Side-chain recognition at the KH-like domain of Der

A tyrosine stands out from a β-strand of the target, the KH-like domain of the GTPase Der from Moorella thermoacetica. Around it lies a patch of aromatic and aliphatic side chains, edged with lysine and arginine. The binder is a helical miniprotein of 94 residues. All structures and binding outcomes described here come from computation, and none has been measured.

Target sequence: RRVATGTLNAVVREAVLLTPPPSVKGQEVKIYYATQVKVKPPTFVFFTNRPEGVHFSYQRYLENQLRQAFGFEGTPIRLIFRRGR

Starting binder: QSVVEEMGDEFVGMFPSYEAAAENLVDNLEPNDGLSKKEAKEIKKQRKGAKKLLKKIRKGKVSDADAHAQLKKAFLAHFGDALDEILAQLDAEQ

That tyrosine, Tyr33, meets Phe11 and Met14 from the binder's first helix and Phe75 and Phe79 from its fourth. The fourth helix continues across target Phe47, Val45 and Val37, while the second lies against target Tyr32. Each variant alters the binder and is compared with the current lead, initially the starting sequence. Its changes are carried forward only if it becomes the lead.

Ala77Tyr/Ala82Trp is predicted to weaken binding greatly. In the fourth helix, Tyr77 gains packing and a backbone hydrogen bond with target Arg85, which alanine only grazed. Trp82, however, rests on target Arg82 instead of Phe47, and binder Glu85 loses its salt bridge to that arginine. The indole may be too large for alanine's place.

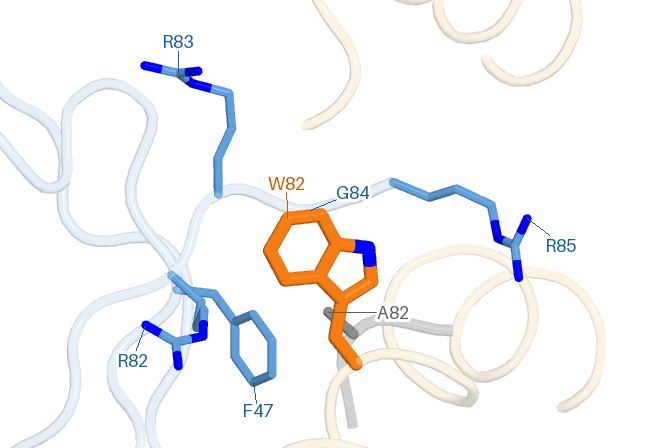
Ala82Trp, with the old side chain in gray, the new in orange, and target residues including Phe47 and Arg82 in blue. Only one of the repeated predictions is pictured each time, with dashes for its possible hydrogen bonds; a bond that most other predictions lack is treated as absent in the text.

With Gly34Ala/Phe79Tyr, computed binding goes up sharply, and this variant becomes the current lead. Loop residue Ala34 brushes target Arg50, Glu52 and Arg83, where glycine had no lasting contact. Tyr79 lies against target Tyr33 and Phe47 just as phenylalanine did. These small differences do not explain so large a gain.

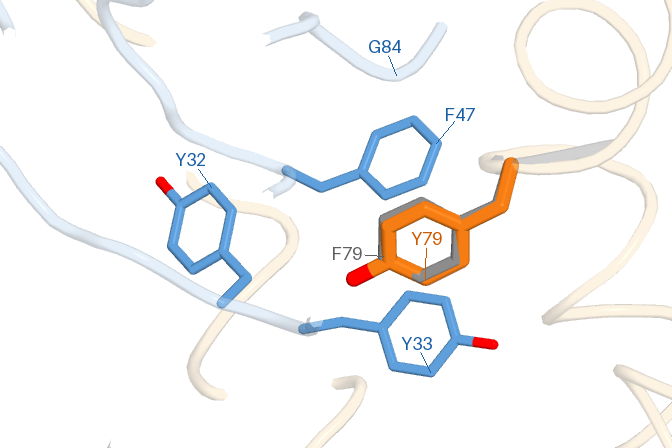
Phe79Tyr beside target Tyr32, Tyr33, Phe47 and Gly84.

Glu10His/Ala82Phe is expected to reduce affinity severely. In the first helix, His10 touches target Thr5 without glutamate's hydrogen bond. Phe82 leaves target Phe47 for the tail, Arg83 to Arg85, and binder His78 loses its backbone hydrogen bond there. Again a ring seems to fit poorly at position 82.

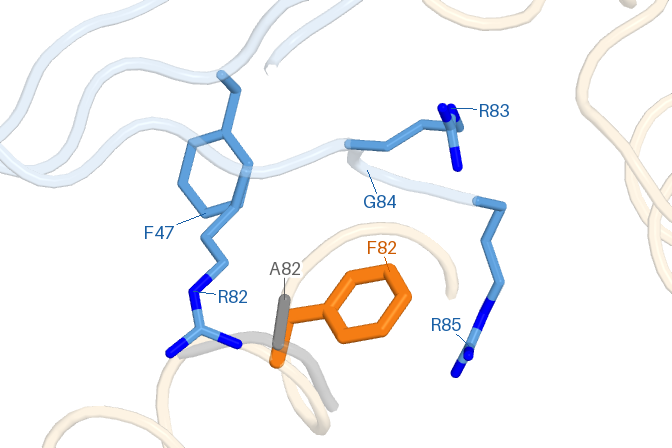
Ala82Phe with target Phe47 and Arg82 through Arg85.

On introducing Ile43Tyr/Leu90Phe, the modelled interface deteriorates. Tyr43, in the third helix, retains contact with target Arg85 and adds a hydrogen bond to the Gly84 backbone. Phe90, in the fourth, spreads beyond target Val37 to Lys38, Thr43, Arg78 and Ile80. Binder Ile86 meanwhile loses target Ile80 and Arg82, so the larger ring may gain its contacts at a neighbor's expense.

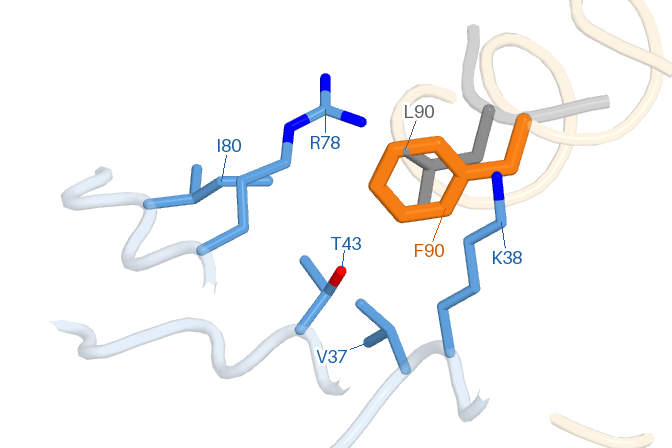
Leu90Phe among target Val37, Lys38, Thr43, Arg78 and Ile80.

Phe11Leu/Met14Thr sends computed binding far down. Leu11 still meets target Tyr33, but Thr14 keeps only target Thr5 and Gly6, giving up Asn9 and Tyr33. Binder Phe75 also parts from the tyrosine. Smaller side chains probably leave the cluster around it underfilled.

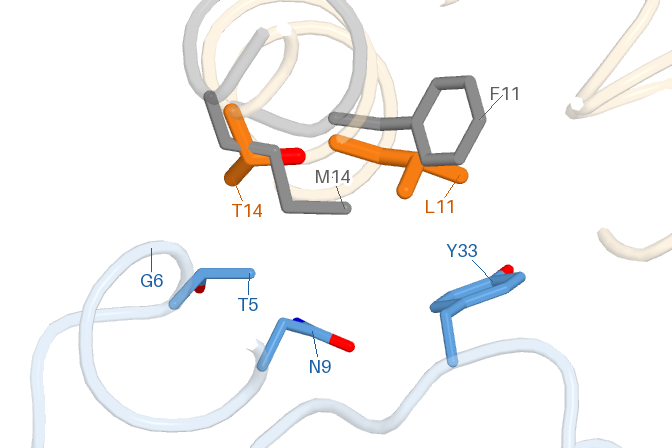
Met14Thr and Phe11Leu with target Thr5, Gly6, Asn9 and Tyr33.

Met14Gln/Glu30Phe/Asp33Asn is predicted to weaken binding substantially. Of methionine's target partners, Gln14 retains only Gly6. In the binder's loop, Phe30 replaces a salt bridge to target Lys30 with packing on Lys30 and Tyr32, while Asn33 forfeits the salt bridge to target Arg50. Lost nonpolar contact and lost charge pairing could both contribute.

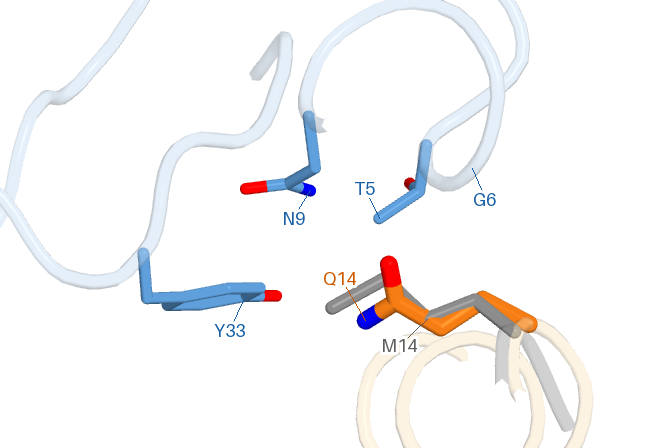
Met14Gln near target Thr5, Gly6, Asn9 and Tyr33.

For His78Met/Tyr79Phe, computed binding goes down. Met78 preserves the main-chain hydrogen bond with target Arg85 but sheds histidine's other contacts with the tail. Phe79 still covers target Tyr33 and Phe47. Taken with the earlier gain, this suggests that the hydroxyl at position 79 helps, although no variant isolates it.

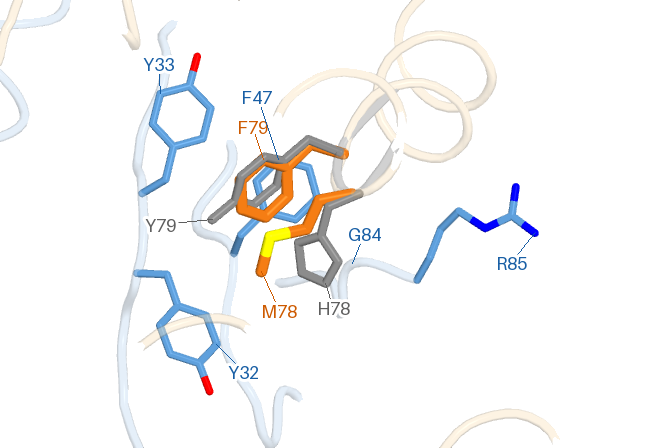
Tyr79Phe and His78Met with target Tyr33, Phe47, Gly84 and Arg85.

Asn28Ile/His78Asn/Tyr79Met is expected to reduce affinity greatly. Ile28, in the second helix, stays on target Tyr32, and Asn78 keeps the backbone bond to target Arg85 while losing its packing there. Met79 reaches target Phe47 but no longer Tyr33, suggesting that an aromatic ring spans the pair better than a flexible chain.

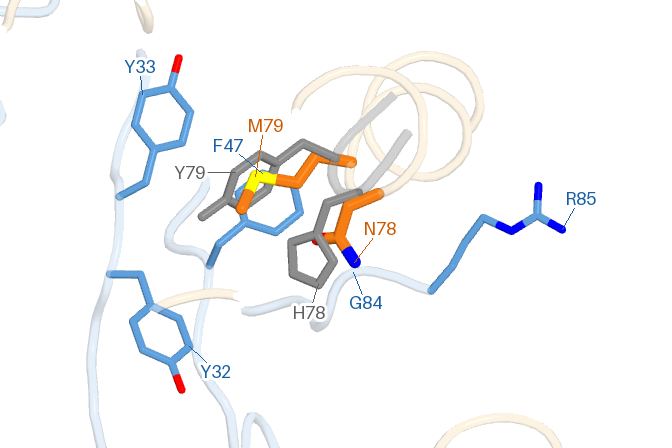
His78Asn and Tyr79Met beside target Tyr33, Phe47, Gly84 and Arg85.

With Val3Ala/Asn28Ala/Ala40Leu, the modelled interface improves, and all three changes enter the current lead. Binder positions 3 and 40 make no persistent target contact before or after. Ala28 remains against target Tyr32, which now also receives packing from binder Asp27 and a hydrogen bond to its backbone from binder Asn24. The smaller residue may let the second helix settle closer, though effects within the binder's fold are also possible.

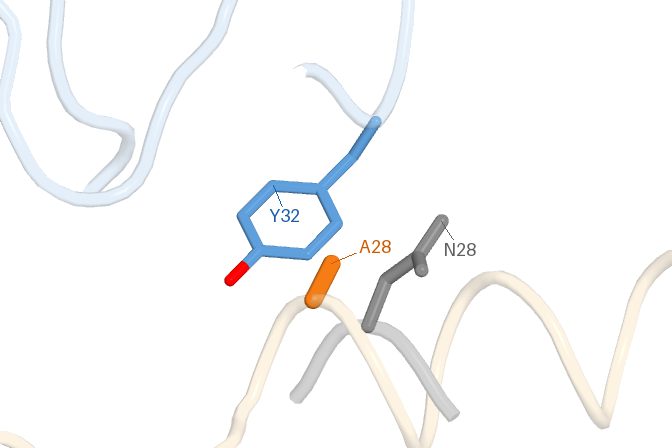
Asn28Ala next to target Tyr32.

Glu10Asp/Asp81Tyr/Leu90Gln leaves computed binding about level, and the lead stands. The shorter Asp10 loses polar links to target Arg2 and Thr5, and Tyr81 gives up a salt bridge to target Arg85. Gln90 trades contact with target Val37 for a hydrogen bond to Arg78. Either the lost interactions matter little or the gains offset them.

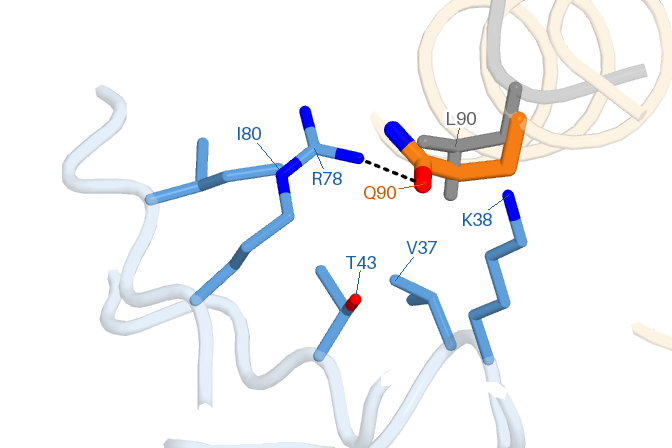
Leu90Gln with target Val37, Lys38 and Arg78.

Tyr79Val/Ala82Glu is predicted to weaken binding. Glu82 stays on target Phe47 and forms salt bridges with Arg82 and Arg85. Val79, however, falls short of target Tyr33, and binder Met14 loses target Thr5, Gly6 and Tyr33. New ion pairs at the edge apparently cannot repay lost packing at the center.

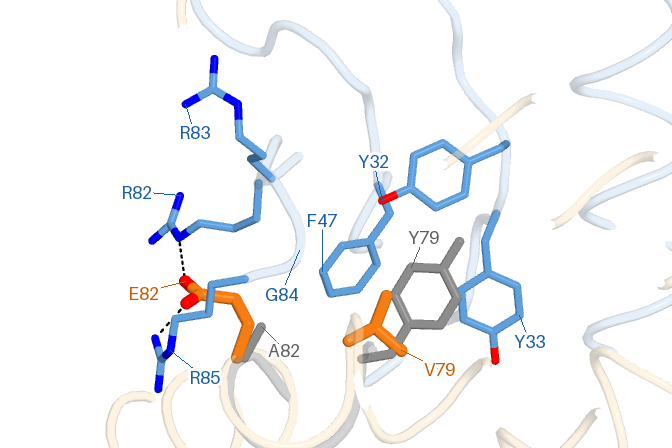
Ala82Glu and Tyr79Val with target Tyr33, Phe47, Arg82 and Arg85.

After Asp27Tyr/His78Tyr, expected affinity is essentially unchanged, and neither change is kept. Tyr27 lies against target Lys30 and Tyr32 without aspartate's salt bridge to the lysine. Tyr78 adds packing on target Arg85 and maintains the backbone hydrogen bond, which requires no particular side chain.

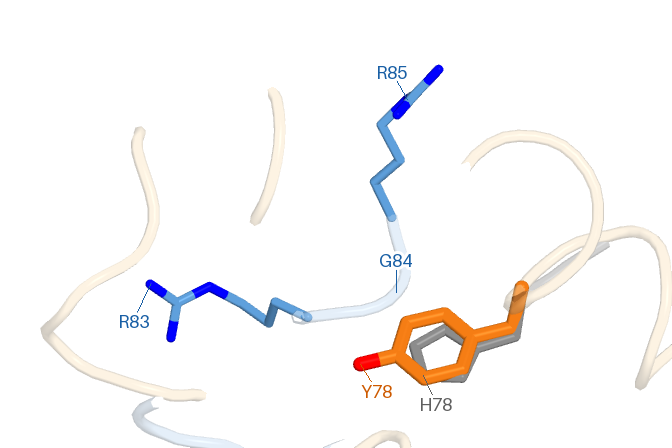
His78Tyr alongside target Arg83, Gly84 and Arg85.

With Ala82Tyr/Leu83Trp, computed binding drops steeply. Both original residues sit on target Phe47, but the variant cannot be placed reliably, so its contacts are unknown. Crowding is plausible, given the other aromatic replacements at position 82.

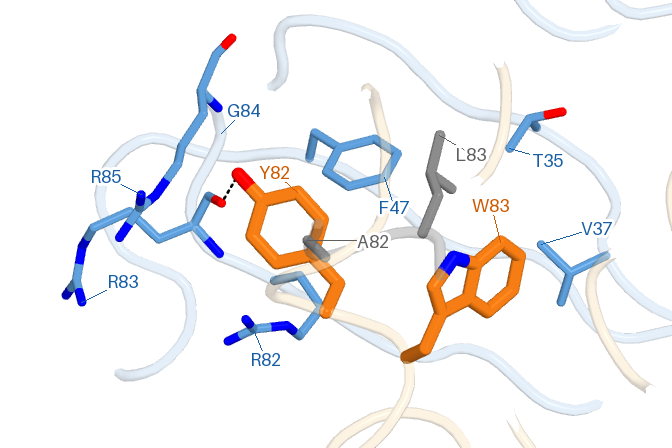
Ala82Tyr and Leu83Trp with target Thr35, Val37, Phe47 and Arg82.

Met14Asp/Ile86Asn makes the modelled interface deteriorate badly. Asp14 loses target Asn9 but forms hydrogen bonds to Tyr33 and the Gly6 backbone, while Asn86 keeps isoleucine's target neighbors, Val45, Ile80 and Arg82. Binder Tyr79 and Ala82 lose target Tyr33 and Phe47, respectively. Stripping water from the new polar groups probably costs more than their contacts return.

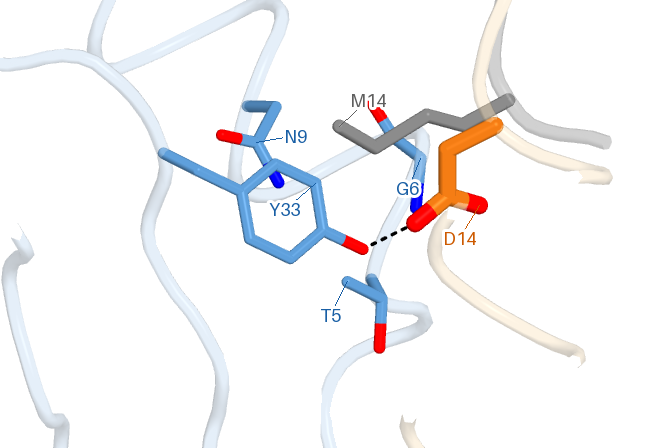
Met14Asp among target Thr5, Gly6, Asn9 and Tyr33.

Ala28Gly/Leu71Gly/His78Met has little effect on predicted binding and is not carried forward. Gly28 now only skims target Tyr32, and Met78 loses the backbone bond, scarcely meeting the target's tail. Binder position 71 has no stable target contact in either form. New contacts from binder Ile43 and Gln46 to target Arg85 may compensate.

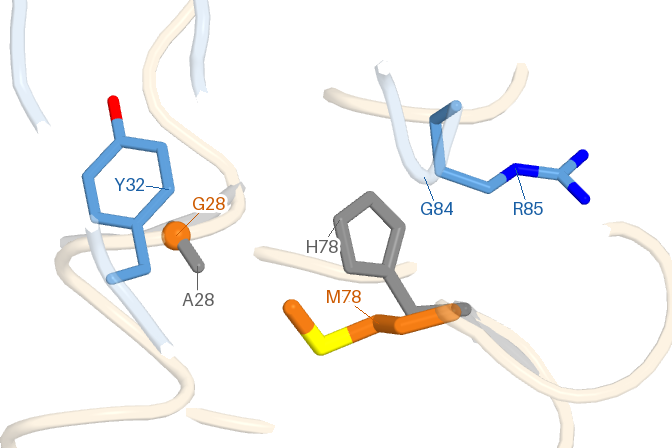
His78Met and Ala28Gly with target Tyr32, Gly84 and Arg85.

Asp33Tyr/His78Tyr is expected to reduce affinity sharply. Binder Asp33 had a hydrogen bond to target Gln27 and a salt bridge to Arg50, but no trustworthy arrangement emerges for the variant. Since Tyr78 was tolerated earlier, replacing the loop aspartate is the likelier cause.

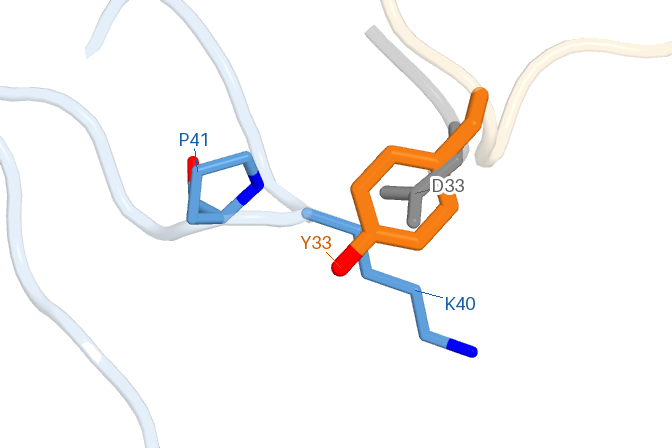
Asp33Tyr, with the old binder overlaid on the new pose, near target Lys40 and Pro41.

Under Asn24Met/Leu87Val, computed binding goes down a long way. Met24 touches target Tyr32, but its side chain cannot donate asparagine's hydrogen bond to the backbone. In the fourth helix, the shorter Val87 loses hold of target Val37. Binder Tyr79 also slips off target Tyr33, and any of these losses could matter.

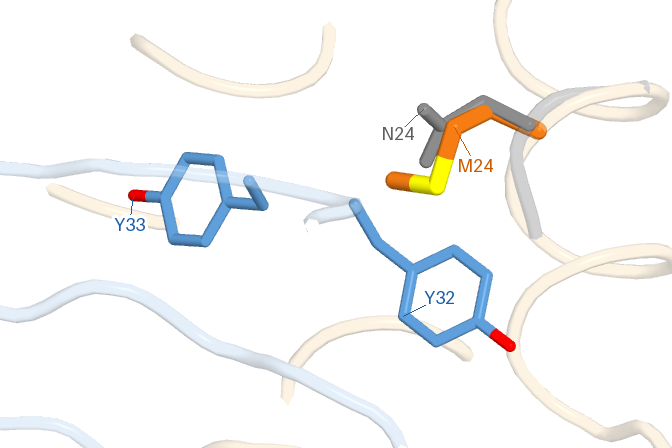
Asn24Met beside target Tyr32 and Tyr33.

Ala28Gly/His78Met leaves the modelled interface about as favorable as before, so the lead is retained. Gly28 again has little contact with target Tyr32, while Met78 loses target Gly84 but this time keeps the backbone bond to Arg85. The similar outcome with and without Leu71Gly suggests that this change has little influence on predicted binding.

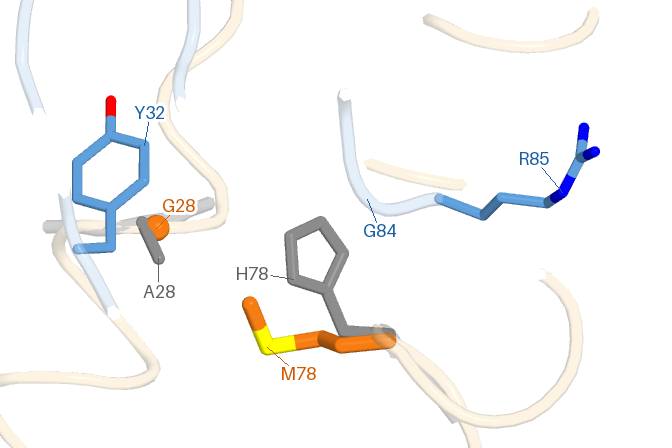
His78Met and Ala28Gly near target Tyr32, Gly84 and Arg85.

Ile43Tyr/Ala82Val is predicted to strengthen binding slightly and becomes the current lead. Where Ile43 had no consistent contact in the preceding lead, Tyr43 lies along target Arg83 to Arg85 and hydrogen-bonds to the Gly84 backbone. Val82 keeps target Phe47 while adding Arg82, Gly84 and Arg85. Losses elsewhere, including binder Met14's contact with target Tyr33, may limit the gain.

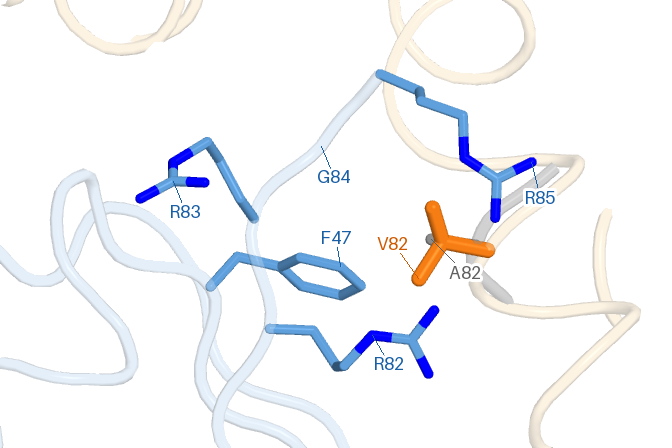
Ala82Val with target Phe47 and Arg82 through Arg85.

This variant is the best of the series, with computed binding far above that of the start. It carries Val3Ala/Asn28Ala/Gly34Ala/Ala40Leu/Ile43Tyr/Phe79Tyr/Ala82Val.

Final binder: QSAVEEMGDEFVGMFPSYEAAAENLVDALEPNDALSKKELKEYKKQRKGAKKLLKKIRKGKVSDADAHAQLKKAFLAHYGDVLDEILAQLDAEQ

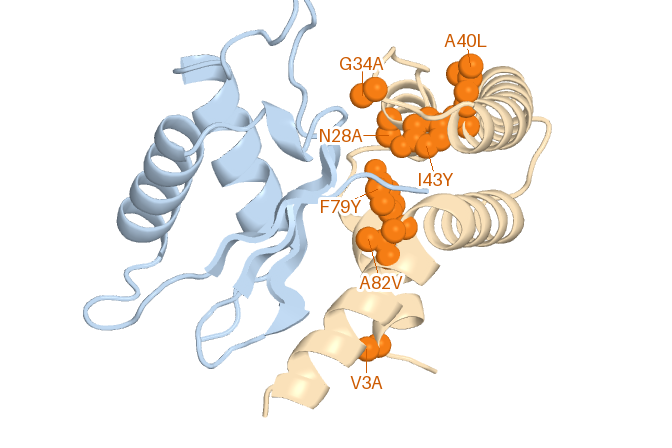
The whole final complex, with the target pale blue, the binder pale orange and side chains that differ from the start as orange spheres.

Because the changes come in groups, preferences at single positions remain inferences. The predictions chiefly favor close, largely nonpolar packing over target Tyr33 and Phe47. On the binder, this means a long hydrophobic methionine at position 14, phenylalanines retained at 11 and 75, and an aromatic ring at 79, preferably tyrosine. Position 82 suits a small residue such as alanine or valine, while Leu83, Ile86 and Leu87 extend the aliphatic surface along the target's sheet.

Around this core, the favored designs keep binder Asp33 paired with target Arg50, and offer hydrogen bonds to the target's backbone from Asn24 and, more tentatively, Tyr43. A small residue serves at binder position 28, and positions 27, 78 and 81 allow some variety. The predictions argue against aromatic bulk at 82 and perhaps 90, short or polar replacements at 14, nonaromatic residues at 79, and removal of the loop's charge at 33. They also discourage adding contacts at the rim when the price is packing at the center.